The starting design is a 77-residue minibinder against a type II toxin-antitoxin system HicB family antitoxin from Sphingomonadales. It lays its second strand along an exposed strand of the target, with its second helix covering one face of the pair. All structures and binding changes described here come from computational prediction, and none from experiment.

Target sequence: MLSYALRLSGRYDGMVIATIPDVPEARAIGRDDQEACEQALCALEAVLETYQAEGRAFPEPRATGSLTVTTTKYVTLAEA

Starting binder: MRLRIFNFTLEEFKELAEEYSEPLRRVLRLFEYIIAGDSSESVLVASLELEDGRPVRVIFEKNKNGEVSVTVEIYED

Backbone model:
Amino acid sequence: MLSYALRLSGRYDGMVIATIPDVPEARAIGRDDQEACEQALCALEAVLETYQAEGRAFPEPRATGSLTVTTTKYVTLAEA
Amino acid sequence: MRLRIFNFTLEEFKELAEEYSEPLRRVLRLFEYIIAGDSSESVLVASLELEDGRPVRVIFEKNKNGEVSVTVEIYED
Repeated sequence: MLSYALRLSGRYDGMVIATIPDVPEARAIGRDDQEACEQALCALEAVLETYQAEGRAFPEPRATGSLTVTTTKYVTLAEA
Repeated sequence: MRLRIFNFTLEEFKELAEEYSEPLRRVLRLFEYIIAGDSSESVLVASLELEDGRPVRVIFEKNKNGEVSVTVEIYED
């Protein structure tokens, strides 16, 4: 289980934008906070798949906050 | 619920947005605003509804060369 801090920042054109400070490549947009969070998970997993394909270490979760995005896709592999 | 997946180049997506719908044009503007100026890899995932009410997810992937591919997932029920 990997968790990264999530930021819901600035509404633009009525949409909510989600960013992940430690994974700046992953960004998302939703019609409300919950949709933005759901799309942020999709974006996170897509970006981490690229890291894995390139043999890169995943970003370290340094940022903190009350909101997080959590993926279970890599729990077992991340411990290796 | 059924998931249909379509893949486009950025140019193909722009044509679709211009011809078809304001929601897609809005997402394209947001893509340009959010990712404009980035020279690195990026993934933007957007959730929206088409004018007929069908929910869609649009996934923009920008590679290291600045090339952008677009995936559209349409949820039909």

Binder V43, V45 and S47 make backbone hydrogen bonds with target E25, R27 and I29, while their side chains meet the target helix bearing E35, Q39, C42, A43, A46 and V47. On the other face, binder L30 and I34 cover a hydrophobic patch of target Y12, M15, I17 and I29. Salt bridges line the rim, joining binder R26 and R29 to target D13, and binder D38, E49 and K64 to target R27, R31 and E54, respectively.

The first variant combines the binder swaps K14R, E41P and E61R, and it is predicted to improve binding. Binder E41 sits near the like charge of target E54, whereas P41 is neutral and rests against target R27. Nearby, binder S40 now meets target P24 and binder S42 pairs with the backbone of target E25, though binder I34 loses a backbone hydrogen bond to target R27. Neither new arginine holds a contact, so the proline is the likeliest contributor. All three swaps carry forward.

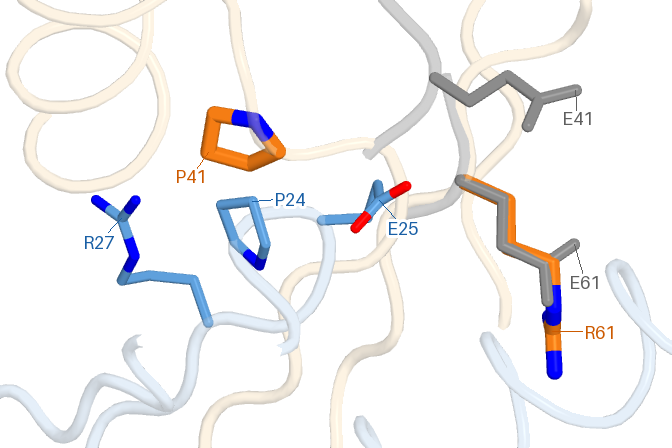
E41P and E61R near target P24, E25 and R27, with the old binder laid onto the new pose, old side chains in gray, new ones in orange and target residues in blue. The close-ups each come from a single predicted structure, whose polar contacts are dashed; the text follows the consensus of the predictions, so the two can differ.

Adding R26K, P55L and D77Q is favored by the calculation, making this the best design so far. Like the arginine, K26 forms a salt bridge and a hydrogen bond with target D13, but it also lies against target D13 and M15. Binder L55 only grazes target R31, Q77 stays out of contact, and S47 regains a hydrogen bond to target E35. A snugger fit of the lysine may explain the gain.

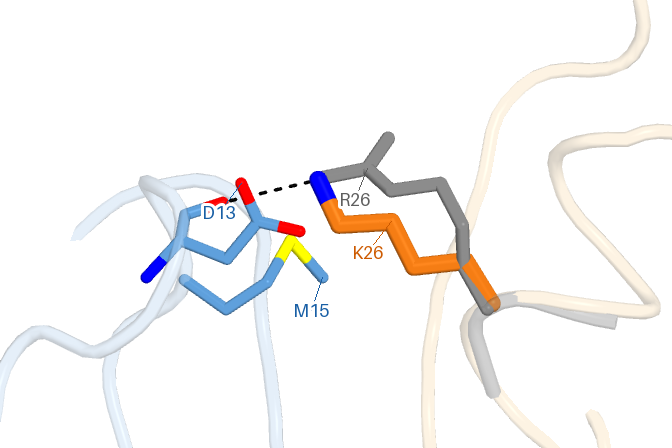
R26K beside target D13 and M15.

A variant with L28A, I34L and S47A scores below the best design so far. A47 keeps its backbone pairing with target I29 but has no hydroxyl to offer target E35. Binder I34 rests on target I29, which the differently branched leucine only brushes, and position 28 has no lasting contact. Either the lost hydrogen bond or the looser packing could be responsible.

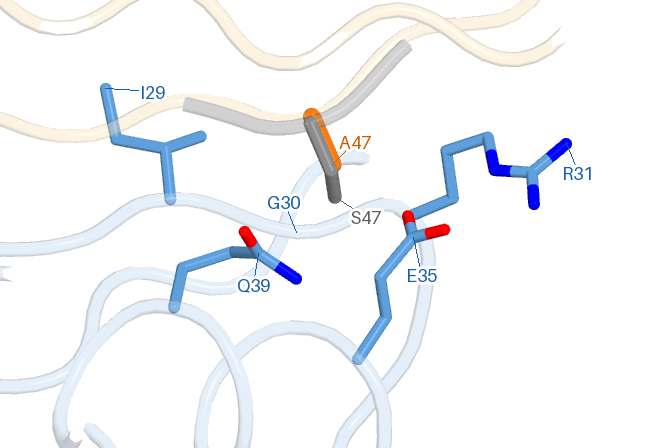
S47A among target I29, E35 and Q39.

Pairing S47A with A36G is predicted to impair binding. The hydrogen bond to target E35 again gives way to simple packing, and binder D38 loses its salt bridge to target R27. Position 36 is not in contact, but glycine may loosen the binder helix, so the alanine cannot take all the blame.

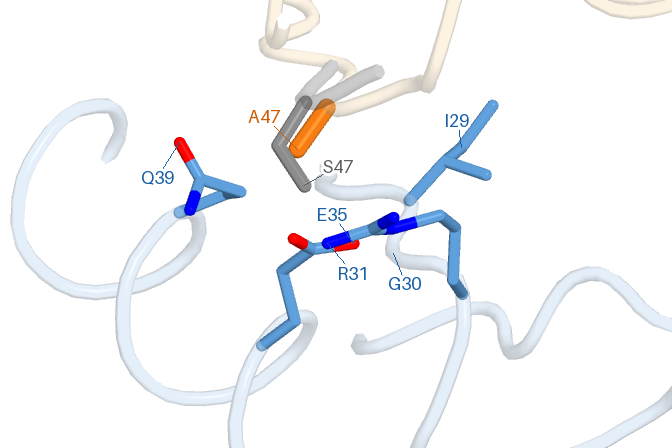
S47A with target I29, R31, E35 and Q39 around it.

The combination of P23N, Y33R and S40G is disfavored by the calculation. Positions 23 and 33 have no persistent contact before or after. G40 gives up the serine's contact with target P24, and binder S47 loses its hydrogen bond to target E35. A more flexible, less anchored loop is a plausible cause.

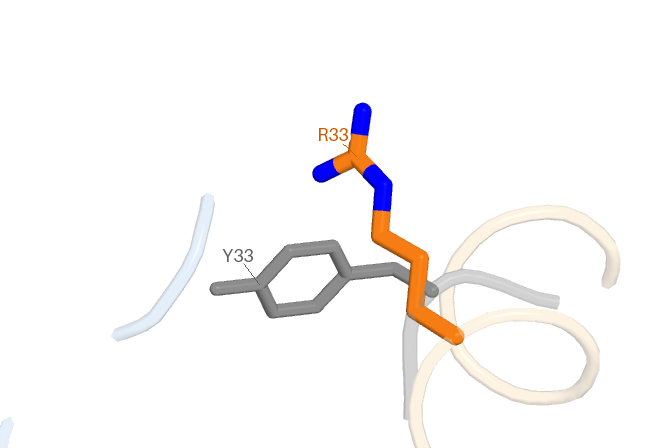
Y33R, with no target residue near enough to be drawn.

With V45T and E49F, the design is expected to be a weaker binder. T45 keeps the strand pairing and hydrogen-bonds to the backbone of target Q39, but it brings a polar group to the nonpolar surface of target C42 and A43. F49 leans on target R31 without the glutamate's salt bridge. Burying a hydroxyl and giving up a charge pair could both be costly.

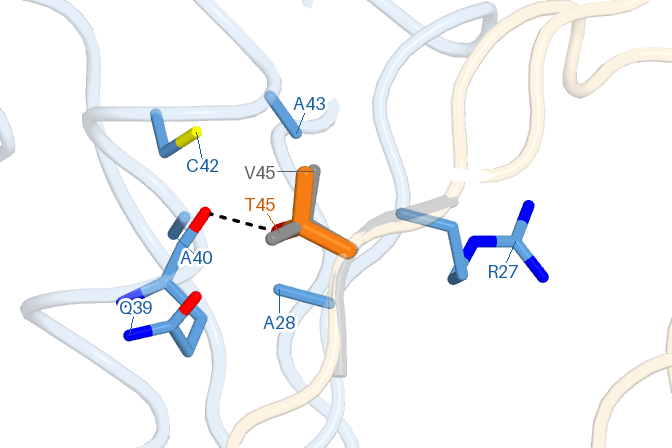
V45T next to target Q39, C42 and A43.

Together, L48K and K64I are predicted to destabilize the complex severely. I64 cannot replace the lysine's salt bridge to target E54. Position 48 trades a glancing contact with target R31 for one with target M15, while binder K26 loses its packing on target D13 and M15 and its hydrogen bond. The new charge may disturb one end of the interface just as the other end loses an anchor.

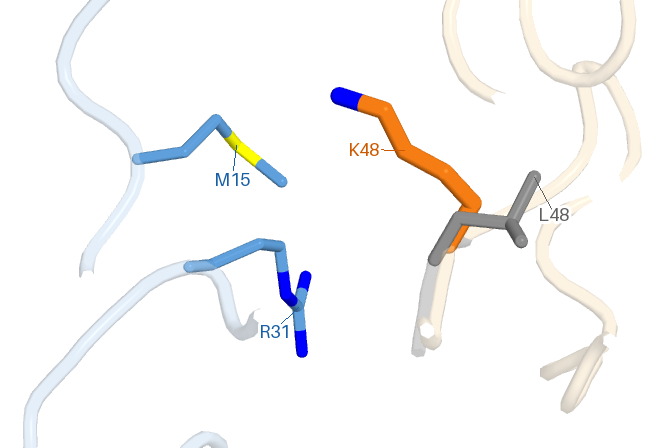
L48K near target M15 and R31.

The variant carrying V45I, E49L and L55I scores below the best design so far. I45 reaches the same target residues as valine, although binder R57 no longer rests on target C42. L49 touches target R31 but cannot pair with its charge, and I55 makes no regular contact. As with phenylalanine at 49, the missing salt bridge is a reasonable suspect.

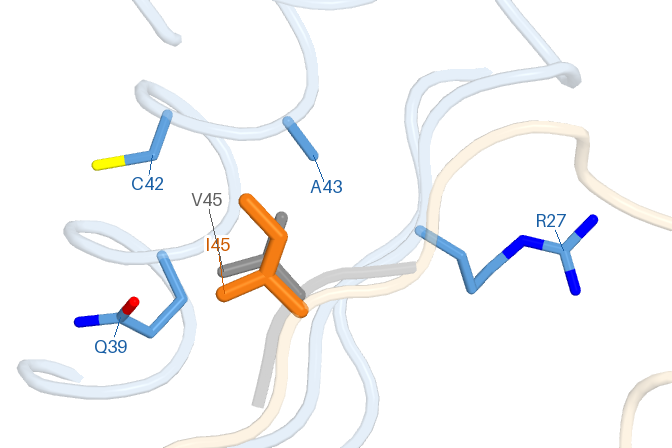
V45I beside target R27, Q39, C42 and A43.

Combining L30F and V45L is strongly disfavored by the calculation. The aromatic ring at 30 gains target I17 but loses target Y12. L45 stays on target C42 and A43 while letting go of target Q39, and binder R57 loses target C42. Both swaps preserve hydrophobic character, which suggests a problem of shape, though these modest contact changes do not explain so large a drop.

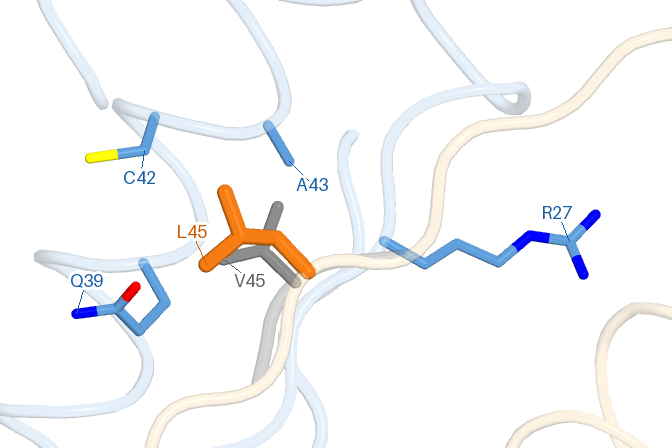
V45L facing target Q39, C42 and A43.

A variant with V43D, S47R and E49K scores far below the best design so far. It cannot be placed reliably on the target, so only the old contacts offer clues. Aspartate would bury a charge where binder V43 meets target A43, A46 and V47. Arginine is much bulkier than the serine that bonds to target E35, and K49 would face the like charge of target R31.

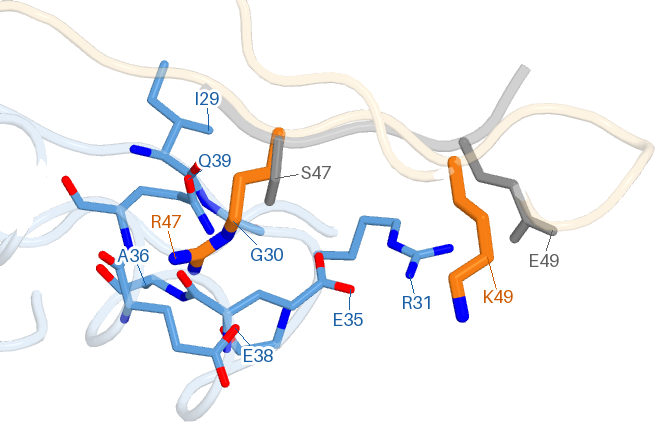
S47R and E49K laid onto the earlier design's pose, near target I29, R31, E35 and Q39.

The swaps D38L and V43P are predicted to impair binding greatly, and no dependable binding mode emerges. Binder V43 pairs with the backbone of target E25 and R27, and proline lacks the amide hydrogen needed for full pairing. Leucine at 38 also removes the charge that engages target R27. A broken strand edge probably matters, but the effects are not separated.

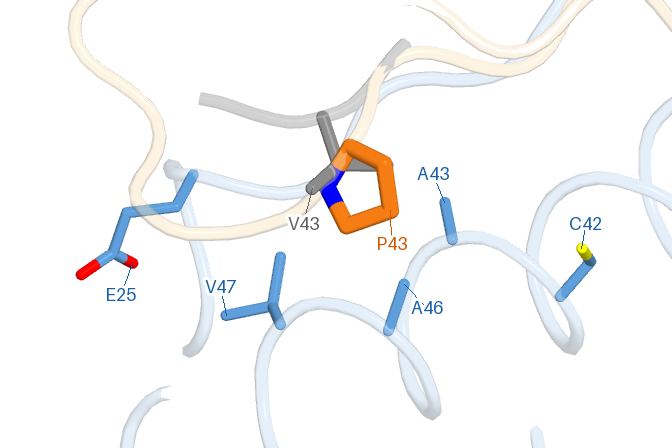
V43P laid onto the earlier design's pose, by target E25, A43, A46 and V47.

With S40A, A46S and R57E, the design is expected to be a much weaker binder. Binder R57 hydrogen-bonds to target Q39 and lies against target C42, whereas the shorter glutamate hardly reaches either. Binder S46 still meets target I29, now setting a hydroxyl by a hydrocarbon side chain, and binder A40 loses target P24. The salt bridge from binder D38 also disappears, so several losses may add up.

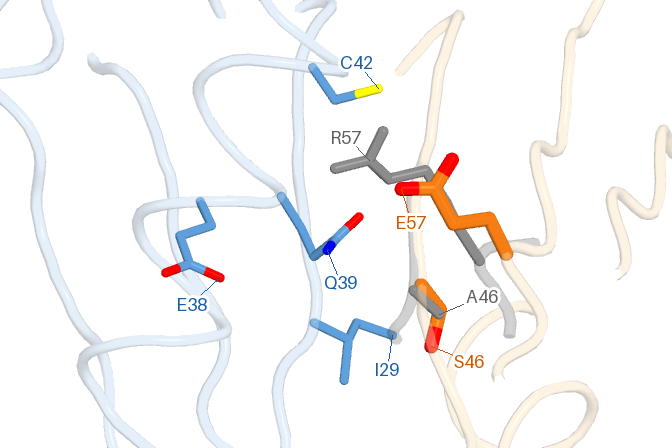
R57E and A46S with target I29, E38, Q39 and C42.

The pair P23N and V45M is predicted to stabilize the complex, giving a new best design so far. M45 retains the backbone pairing and the contacts with target C42 and A43, while target Q39 now packs against binder R57. Binder L30 gains target I17 and binder S40 hydrogen-bonds to the backbone of target P24, although binder K26 and S47 lose hydrogen bonds to target D13 and E35. Since N23 is out of contact, the likelier explanation is that flexible, unbranched methionine settles where leucine and isoleucine fit less easily.

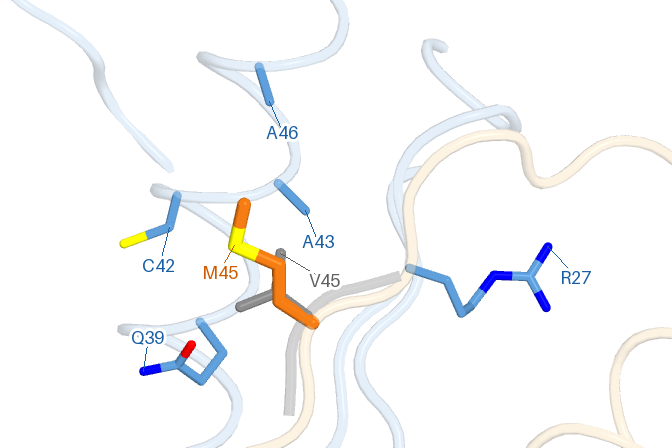
V45M among target Q39, C42, A43 and A46.

On this background, I34L, M45V and S47A are disfavored by the calculation. Binder I34 sits against target I17 and R27, while leucine merely skims the arginine. V45 recovers target Q39 and A47 adds packing on target E35, but binder D38 loses its salt bridge and binder S40 its hydrogen bond. Leucine again packs poorly at 34, though removing the methionine may also count.

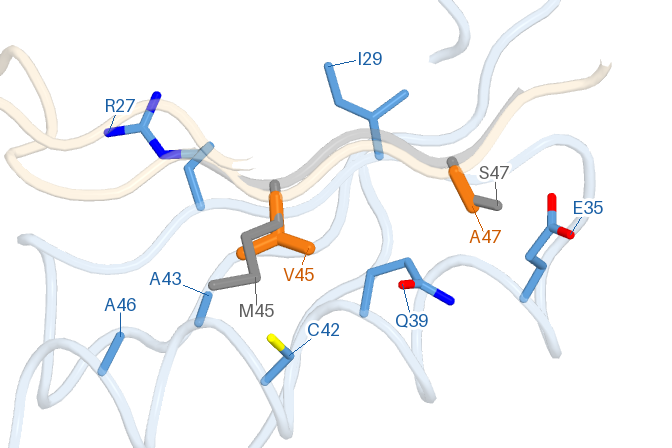
M45V and S47A near target I29, E35, Q39, C42 and A43.

The set L30E, L55I and R61S scores far below the best design so far. Binder L30 spans target Y12, M15, I17 and I29, and glutamate keeps only the isoleucines. It forms a salt bridge with target R27, but binder D38 loses its own to that residue. Binder I55 rests on target R31, and S61 is out of contact. The likely cost is a charge within the hydrophobic patch.

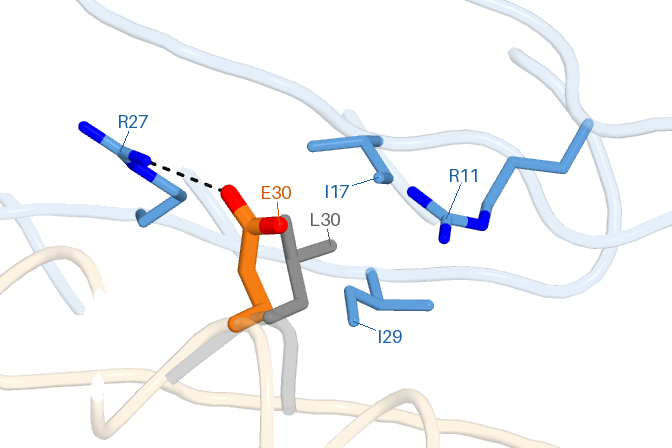
L30E near target I17, R27 and I29, with the old binder laid onto the new pose.

Introducing S40V, S42I and L44W is predicted to destabilize the complex substantially. V40 loses the serine's hydrogen bond to target P24, and I42 no longer pairs with the backbone of target E25. W44 adds target I17 to the leucine's contacts, but binder I34 and P41 come off target R27, and binder V43 off target A46. The large ring may crowd its neighbors while the branched residues distort the loop.

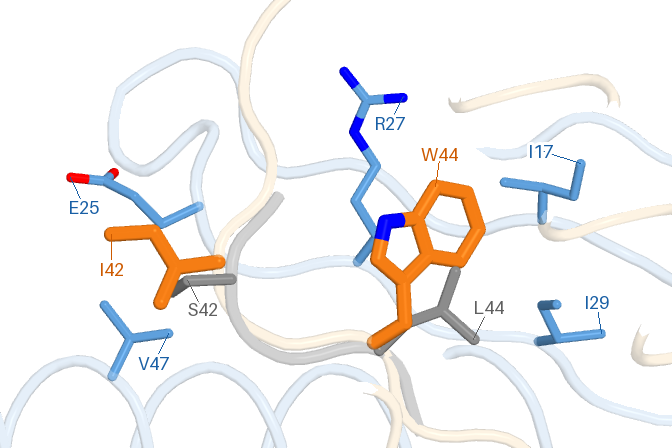
L44W and S42I with target I17, E25, R27 and I29.

A variant with S40G, S42G and M45V is expected to be a weaker binder. G40 leaves target P24, and G42 loses the backbone bond to target E25. Valine regains target Q39, but binder P41 slips off target R27. Glycine can make the same backbone bonds as serine, so the loss may reflect a loop too mobile to hold them.

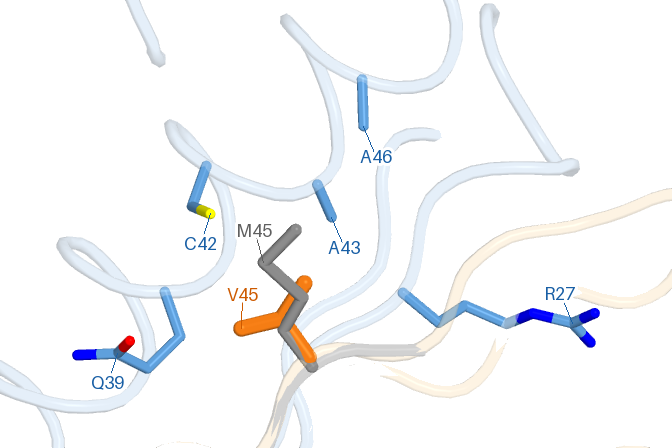
M45V beside target Q39, C42, A43 and A46.

The variant with Y33R, S39P and M45V scores about level with the best design so far and is not carried forward. Previously out of contact, position 33 now meets target Y12, and P39 rests on target P24 and makes a backbone hydrogen bond to target R27. V45 again touches target Q39. Against this, binder D38 loses its salt bridge and binder S40 its hold on target P24, so gains and losses may cancel.

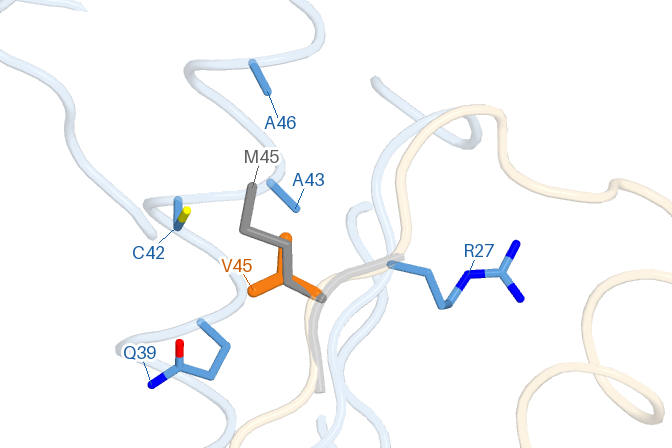
M45V with target R27, Q39, C42 and A43.

The best design overall carries K14R, P23N, R26K, E41P, V45M, P55L, E61R and D77Q. It scores far above the starting design, and its interface is predicted with confidence.

Final binder: MRLRIFNFTLEEFRELAEEYSENLRKVLRLFEYIIAGDSSPSVLMASLELEDGRLVRVIFRKNKNGEVSVTVEIYEQ

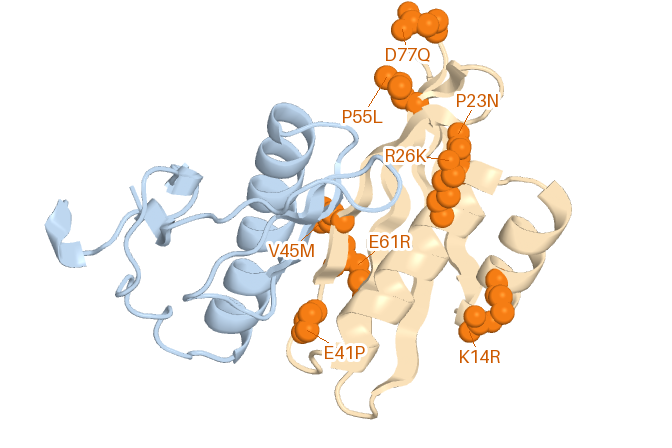
The whole final complex, with the target in pale blue, the binder in pale orange and side chains that differ from the start as orange spheres.

The predictions favor a binder that pairs its backbone from S42 to S47 with target E25, R27 and I29, and covers both faces with well-fitted hydrophobic side chains. Because swaps come in groups, individual preferences remain inferences. Toward the target helix, the favored binder residues are valine at 43, methionine at 45 (with valine workable) and serine at 47. Over the patch around target I17 and I29, they are binder L30, I34, L44 and A46.

At the rim, the predictions favor a defined binder loop of S40, P41 and S42, along with binder K26 by target D13 and binder R57 by target Q39. Binder D38, E49 and K64 supply the charges opposite target R27, R31 and E54. They argue against acidic residues at binder positions 30, 41, 43 and 57, proline in the pairing strand, glycine in the loop, large aromatics at 30 and 44, and trading rim salt bridges for hydrophobic contact.